# Substitutions in a nanobody modelled against an Enterococcus thailandicus protein

The target was the alpha-glucosidase C-terminal domain-containing protein of Enterococcus thailandicus.

Target sequence: INVEQALTDSSSIFYTYKKLIELRKQNEIVVWGAYRLLEDTPEKVFAYTRELGAEKWLVVTNISEELNEFRMPTPAKEVLVANYELTIESLTGEINLRPYEAFAVRL

Starting nanobody, numbered sequentially: EVQLVESGGGLVQPGGSLRLSCVGSGRIFSADVVGWYRQAPGQEPEFLARILGKGITDYADSVKGRFTISRDLAKSTVYLQMDYLKPEDTAVYYCNAMIFLSADEAWGQGTQVTVSS

A model of the two together, with the target as the first chain:
């Protein structure tokens, strides 16, 4: 199995969600942080933020086989979980989410 | 908060069919992963099938071709159609949801399936 093919599979979203659930168990921000759903996204793109004090996270998933545009609310400072290779330099402004791309980042 | 309730289990003869339902009491979005697991007495839980959106599915090899997972987003319901049932399929069947928005899991309480003459 090719790494790129595995990363575009719906099961790669499953593993990304599993890692996020584990991060939730270890981080007060996911339990106590203020929650906000981003509503101006393409139909199959889902995103939200969590904020506690100075800590702010963004979680994004593209549940389609298509590229979808997504506008970052602010530039990312750190990648926490991702199913594709990401750099913080690429996570600013308007970005393209690849098929089944999912990530959690610190803003 | 999502709560899951399974139904549709029961006693069936070998070769028969059952359809299990898993109904969510809270908001379940197309971005959530919903799946079915089973556990026979004295065994570890076994993954069977999972679905994302309306038709993005994954199956364990042990049930591929016999079990079909499907979903009605409007009803917050996921189904497991089980055909050609065998005595080895006897177990408690659980549905599970991995909730995108809360980064949490929900499990149902289970429904018994018994395949016996």
């Amino acid at each position: 199995i090719n790494v790129e093919q595995a990363l575009t599979d719906s099961s790669s979203i499953f593993y990304t969600y599993k890692k996020l659930i584990e991060l939730r168990k270890q981080n007060e921000i996911v339990v106590w942080g203020a929650y906000r759903l981003l509503e101006d996204t393409p139909e199959k793109v889902f995103a939200y933020t969590r904020e506690l004090g100075a800590e702010k996270w963004l979680v994004v998933t593209n549940i389609s086989e298509e590229l979808n545009e997504f506008r970052m609310p602010t530039p990312a400072k750190e990648v926490l979980v991702a199913n594709y290779e990401l750099t913080i330099e690429s996570l600013t402004g308007e970005i393209n989410l690849r098929p089944y791309e999912a990530f959690a980042v610190r803003l | 908060e999502v709560q899951l309730v399974e139904s549709g289990g029961g006693l069936v003869q070998p070769g028969g069919s059952l359809r299990l339902s898993c109904v969510g009491s809270g908001r379940i979005f197309s971005a959530d992963v919903v799946g079915w697991y089973r556990q026979a007495p004295g065994q570890e839980p076994e993954f069977l099938a999972r679905i994302l959106g309306k038709g993005i599915t994954d199956y364990a090899d042990s049930v591929k071709g016999r079990f079909t997972i499907s979903r009605d987003l409007a009803k917050s319901t996921v189904y497991l159609q089980m055909d050609y049932l065998k005595p080895e399929d006897t177990a408690v069947y659980y549905c599970n949801a991995m909730i995108f928005l809360s980064a949490d899991e929900a499990w149902g309480q289970g429904t018994q399936v018994t395949v016996s003459s």

All structures and effects described here were predicted by a model and have not been verified by measurement.

## 1. Position 100

The Phe100→Tyr mutant looked like a step backward in predicted binding. In CDR3, Phe100 had packed against target Tyr17, Phe46, Ala47, Tyr48, Val59, Val60 and Thr61, with a backbone hydrogen bond to Tyr48. The mutant could not be placed confidently, but this largely hydrophobic pocket may have accommodated a hydroxyl poorly.

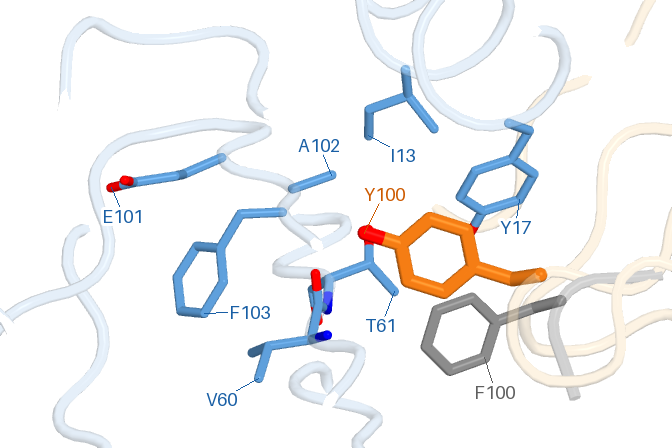
Phe100→Tyr overlaid on the earlier pose near target Tyr17, Val60 and Thr61, with the old side chain gray, the new one orange and target residues blue. In every panel, a dashed line is a polar contact in that particular model; the text follows the consensus of the predictions, so the two can differ.

## 2. Positions 33, 52 and 105

In our computational screen, Val33→Leu/Leu52→Lys/Glu105→Lys was predicted to weaken binding. Val33 (CDR1) had rested on target Tyr17, Leu52 (CDR2) on Ile13 and Ile63, and Glu105 (CDR3) on Ile21. No reliable pose emerged. Placing a charge between the isoleucines at position 52 was one plausible cost.

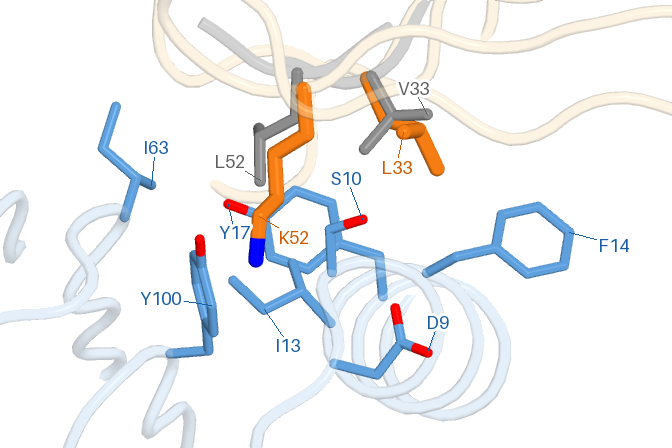
Val33→Leu and Leu52→Lys overlaid on the earlier pose beside target Ile13, Tyr17 and Ile63.

## 3. Position 58

Asp58→Arg improved predicted binding and was retained in the working design. Both side chains at this CDR2 position only grazed target Ser11, but binder Arg50 gained a hydrogen bond to that serine. The charge reversal may also have suited the nearby target Asp9.

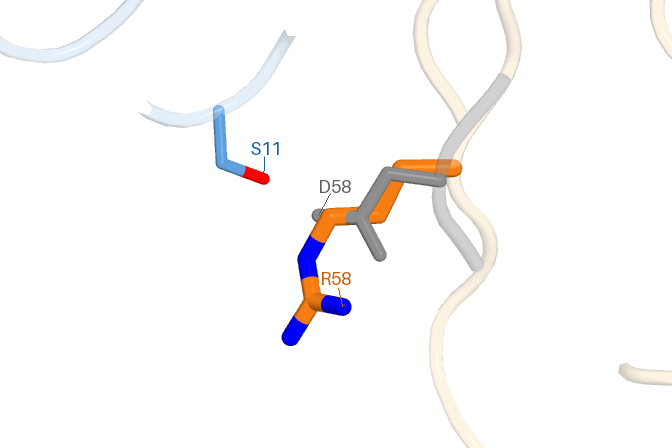
Asp58→Arg beside target Ser11.

## 4. Positions 33 and 98

With Val33→Ile/Met98→Leu, the binder was expected to bind more tightly, and both substitutions were kept. Ile33 extended the valine's contact with target Tyr17 to Ile13 and Phe14. Leu98 (CDR3) preserved the methionine's packing on Phe14, Tyr17, Lys18 and Ile21, while binder Glu105 gained a salt bridge to target Lys18. The branched pair probably fitted this helical face better, although their contributions were not separated.

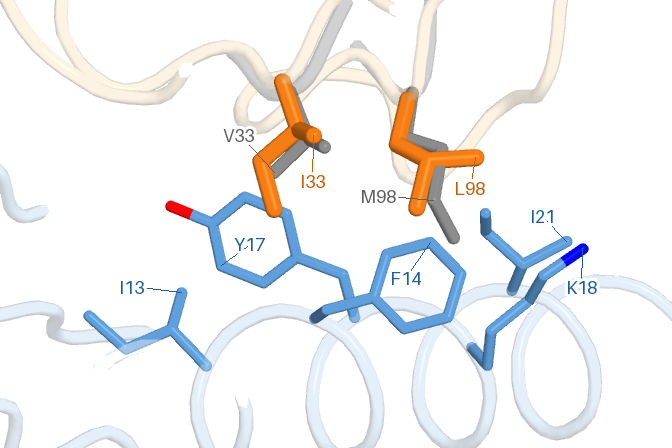
Val33→Ile and Met98→Leu against target Ile13, Phe14, Tyr17, Lys18 and Ile21.

## 5. Positions 30 and 102

The binder with Ser30→Pro/Ser102→Glu was predicted to be comparable to the working design and was not adopted. In CDR1, Pro30 packed on target Phe46, which the serine had only brushed. In CDR3, Glu102 kept the backbone hydrogen bond to target Arg24 and added a salt bridge to target Arg50. These contacts brought no evident net benefit.

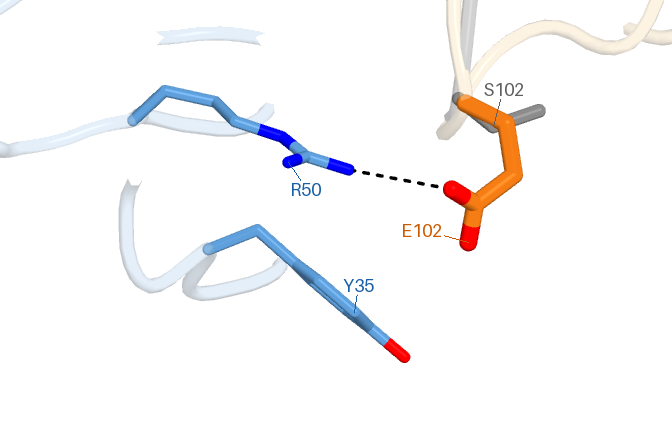
Ser102→Glu near target Tyr35 and Arg50.

## 6. Position 102

For Ser102→Glu alone, predicted binding remained about the same, and the working design stood. The backbone bond to target Arg24 persisted, and the salt bridge to target Arg50 formed again. The cost of desolvating the charges may have offset their attraction.

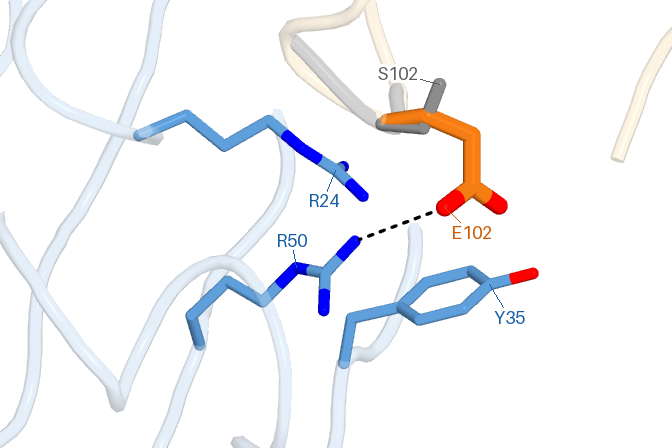
Ser102→Glu with target Arg24, Tyr35 and Arg50.

## 7. Positions 50, 53 and 100

The Arg50→Leu/Gly53→Ile/Phe100→Leu mutant looked like a large setback in predicted binding and lacked a dependable pose. In CDR2, binder Arg50 had bonded to target Ser11 and packed on Phe14, while Gly53 had lightly touched Ile63. The leucines removed a hydrogen-bonding side chain and the pocket's aromatic ring, and isoleucine added bulk. Any of these could have contributed.

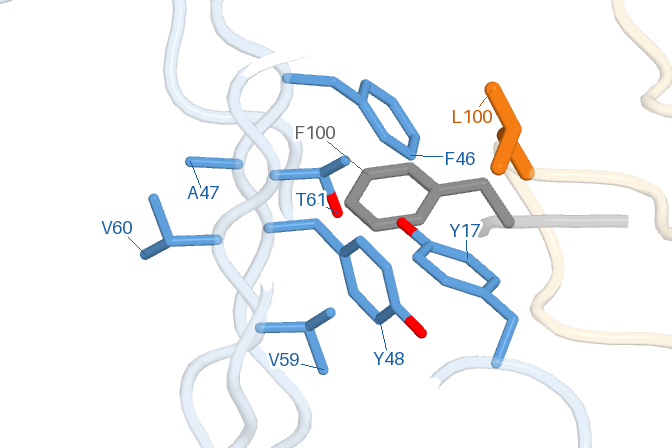
Phe100→Leu among target Tyr17, Phe46, Tyr48 and Val59 to Thr61.

## 8. Position 103

Our screen predicted that Ala103→Tyr would greatly weaken binding. The CDR3 alanine had packed on target Leu20 and Arg24. Tyrosine also reached Ile21, Val30, Tyr48, Trp57 and Val59 and hydrogen-bonded to Tyr48, but binder Asp104 lost its packing on target Arg24. The bulky ring may have strained the loop despite its wider contacts.

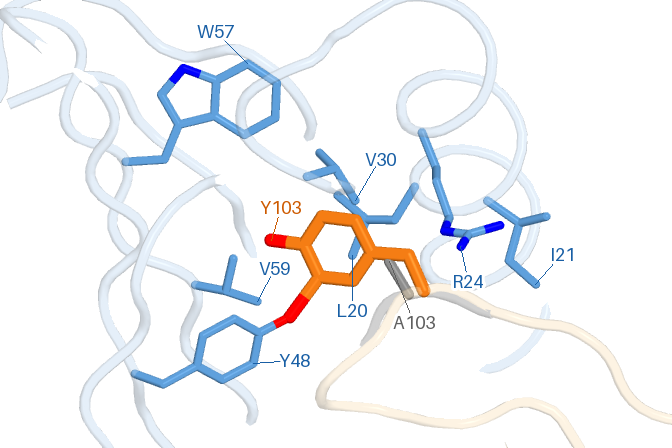
Ala103→Tyr among target Leu20, Arg24, Val30, Tyr48 and Trp57.

## 9. Positions 29, 55 and 104

Phe29→Ser/Gly55→Val/Asp104→Leu strengthened modelled binding, and all three were carried forward. Positions 29 (CDR1) and 55 (CDR2) made no persistent target contact before or after. Leu104 (CDR3) gave up the aspartate's salt bridge to target Arg24 but still packed against it, presumably along the aliphatic stem. The salt bridge thus appeared dispensable, though the contacts did not explain the gain.

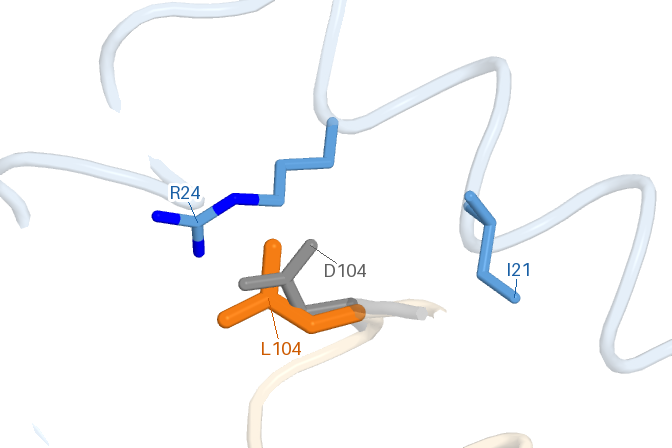
Asp104→Leu beside target Ile21 and Arg24.

## 10. Positions 102, 104 and 105

With Ser102→Thr/Leu104→Phe/Glu105→Trp, the binder was expected to bind far less tightly, and its position was unresolved. Ser102 and Leu104 had engaged target Arg24, while Glu105 had paired with Lys18 and packed on Ile21. Tryptophan could not preserve that salt bridge, and the larger side chains may have crowded the helix.

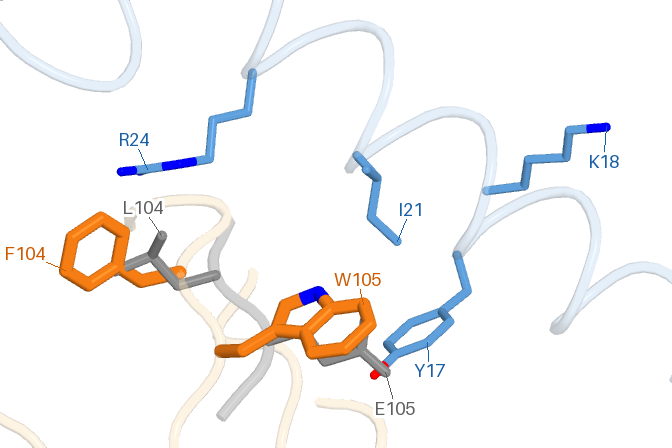
Leu104→Phe and Glu105→Trp near target Tyr17, Lys18, Ile21 and Arg24.

## 11. Position 100

The binder with Phe100→Gly was predicted to be much weaker than the working design and had no trustworthy pose. Glycine removed the ring that had filled the target pocket between Tyr17, Leu20, Phe46, Tyr48 and Val59 to Thr61. This single substitution pointed to Phe100 as a principal anchor.

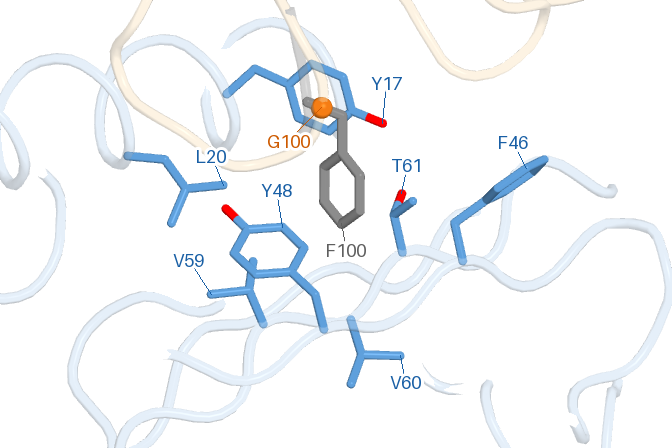
Phe100→Gly overlaid on the earlier pose among target Tyr17, Leu20, Phe46, Tyr48 and Val59 to Thr61.

## 12. Position 30

For Ser30→Pro alone, predicted binding improved, and proline entered the working design. Faint contacts with target Phe46 and Ile63 gave way to packing on Phe46. Proline stacks well on aromatic rings and may also have stiffened CDR1. No gain had appeared in mutant 5, where it accompanied Glu102 in an earlier background, so the benefit may have depended on context.

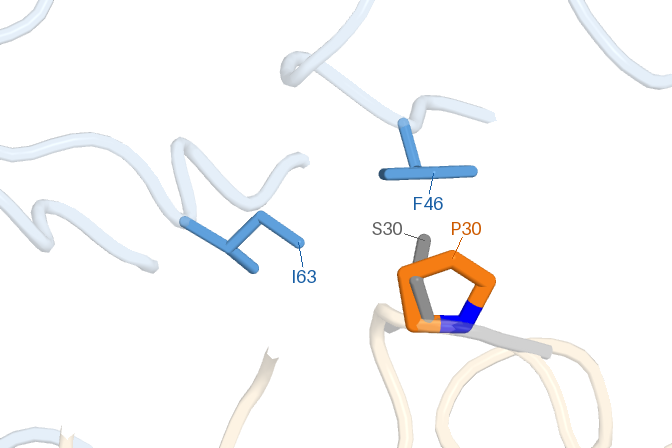
Ser30→Pro beside target Phe46 and Ile63.

## 13. Positions 52, 101 and 102

The Leu52→Met/Leu101→Ile/Ser102→Gly mutant looked far poorer in predicted binding. Leu52 had packed on target Ile13 and Ile63, Leu101 (CDR3) had lain on Tyr48, and the Ser102 backbone had bonded to Arg24. Altered packing or a looser CDR3 was possible, but without a credible pose the cause remained open.

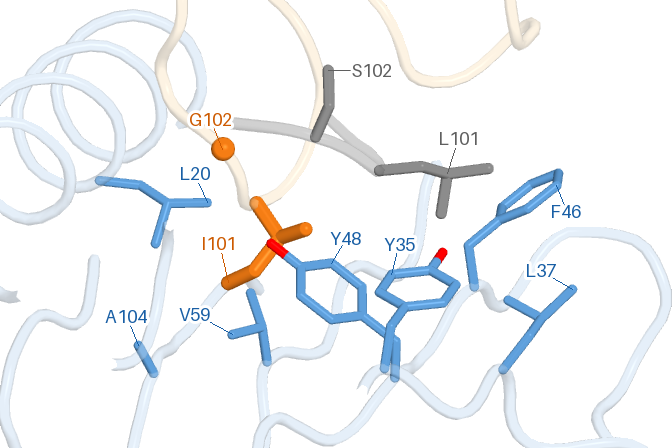
Leu101→Ile and Ser102→Gly overlaid on the earlier pose near target Leu20, Tyr35, Phe46 and Tyr48.

## 14. Positions 100 and 103

In the screen, Phe100→Tyr/Ala103→Ser was predicted to reduce binding. Binder Tyr100 gained hydrogen bonds to target Thr61 and the Phe46 backbone but lost packing on Leu20 and Val60. Ser103 packed on target Leu20 and Ile21 in place of Arg24, and the binder's Leu101 backbone bonded to target Arg50. Together with mutant 1, this suggested that polar bonds did not repay burial of the tyrosine hydroxyl, although the serine may have shared the cost.

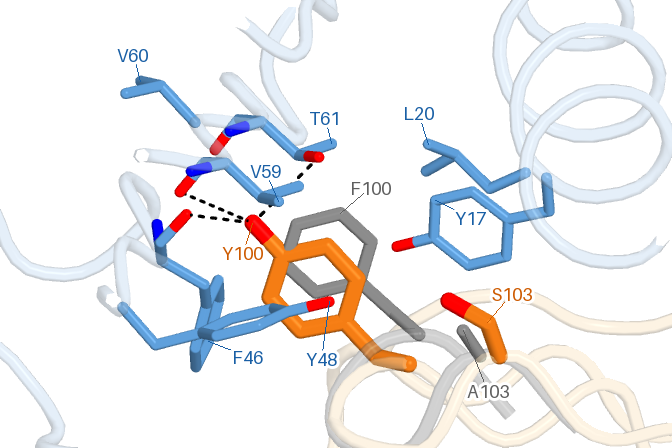
Phe100→Tyr and Ala103→Ser near target Tyr17, Leu20, Phe46, Val60 and Thr61.

## 15. Positions 33 and 98

Ile33→Pro/Leu98→Phe sharply weakened predicted binding. Both positions kept their target partners: Phe14 and Tyr17 for residue 33, and these plus Lys18 and Ile21 for residue 98. However, binder Phe100 lost contact with target Leu20, and the salt bridge from Glu105 to target Lys18 disappeared. A constrained backbone or an oversized ring may have shifted CDR3.

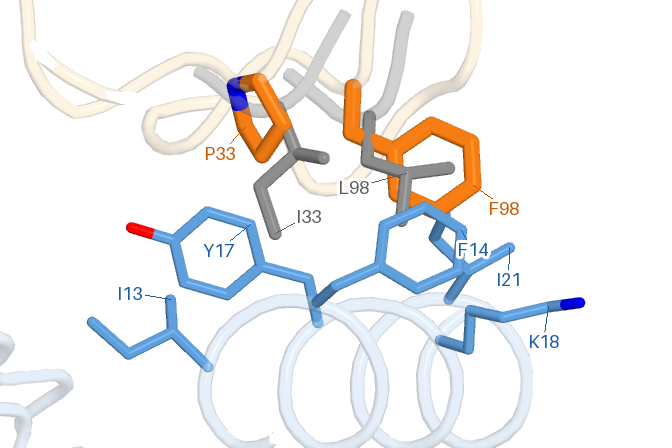
Ile33→Pro and Leu98→Phe against target Ile13, Phe14, Tyr17, Lys18 and Ile21.

## 16. Positions 34, 101 and 102

With Val34→Met/Leu101→Gly/Ser102→Glu, tighter binding was expected, and all three were adopted. Position 34 (CDR1) had no stable target contact with either side chain. Gly101 traded leucine's packing on target Tyr48 for a backbone hydrogen bond to target Arg50. Glu102 formed a salt bridge to that arginine and kept the backbone bond to Arg24, while binder Phe100 lost its contact with target Leu20. Because Glu102 alone had been neutral, glycine may have helped the loop settle against the arginine, but an indirect effect of Met34 was not excluded.

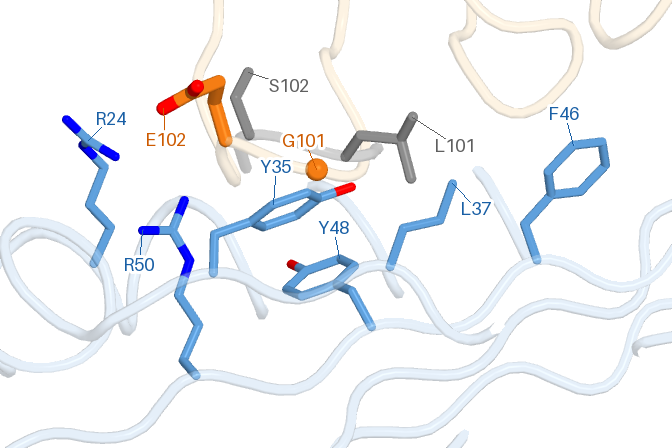
Leu101→Gly and Ser102→Glu near target Arg24, Tyr48 and Arg50.

## Final design and target preferences

Mutant 16 was the best design overall, with a confidently modelled interface and predicted binding far stronger than at the start.

Final sequence: EVQLVESGGGLVQPGGSLRLSCVGSGRISPADIMGWYRQAPGQEPEFLARILGKVITRYADSVKGRFTISRDLAKSTVYLQMDYLKPEDTAVYYCNALIFGEALEAWGQGTQVTVSS

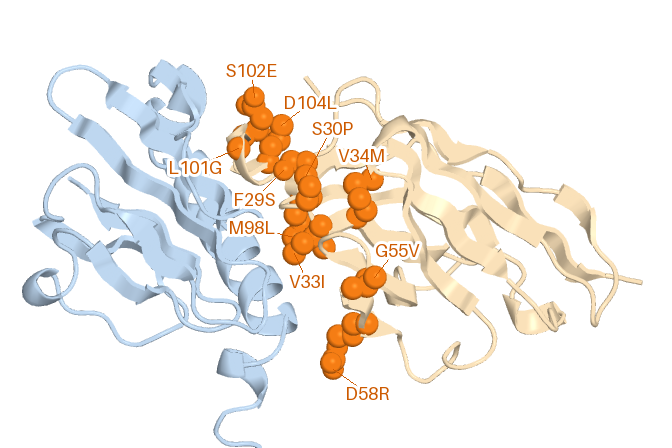
The final complex, with the target pale blue, the binder pale orange and side chains differing from the start as orange spheres.

The predictions favored phenylalanine at binder position 100, filling the target pocket of Tyr17, Phe46, Tyr48 and Val59 to Thr61. Around it, they favored aliphatic side chains: Ile33 and Leu98 on the target helix from Ile13 to Ile21, Leu52 on target Ile13 and Ile63, Pro30 on target Phe46, and a small Ala103 against target Leu20.

Polar contacts completed the preferred interface. Binder Arg50 bonded to target Ser11, and Arg58 and Glu105 formed salt bridges with target Asp9 and Lys18, respectively. Binder Gly101 and Glu102 engaged target Arg50, while the Glu102 backbone and Leu104 met target Arg24.

The predictions disfavored removing or hydroxylating the Phe100 ring and placing tyrosine at position 103. Less certainly, because these occurred only in combinations, they disfavored lysine at 52, proline at 33, aromatic residues at 98 or 104, and loss of the acid at 105. Added hydrogen bonds, salt bridges or bulk did not reliably improve predicted binding.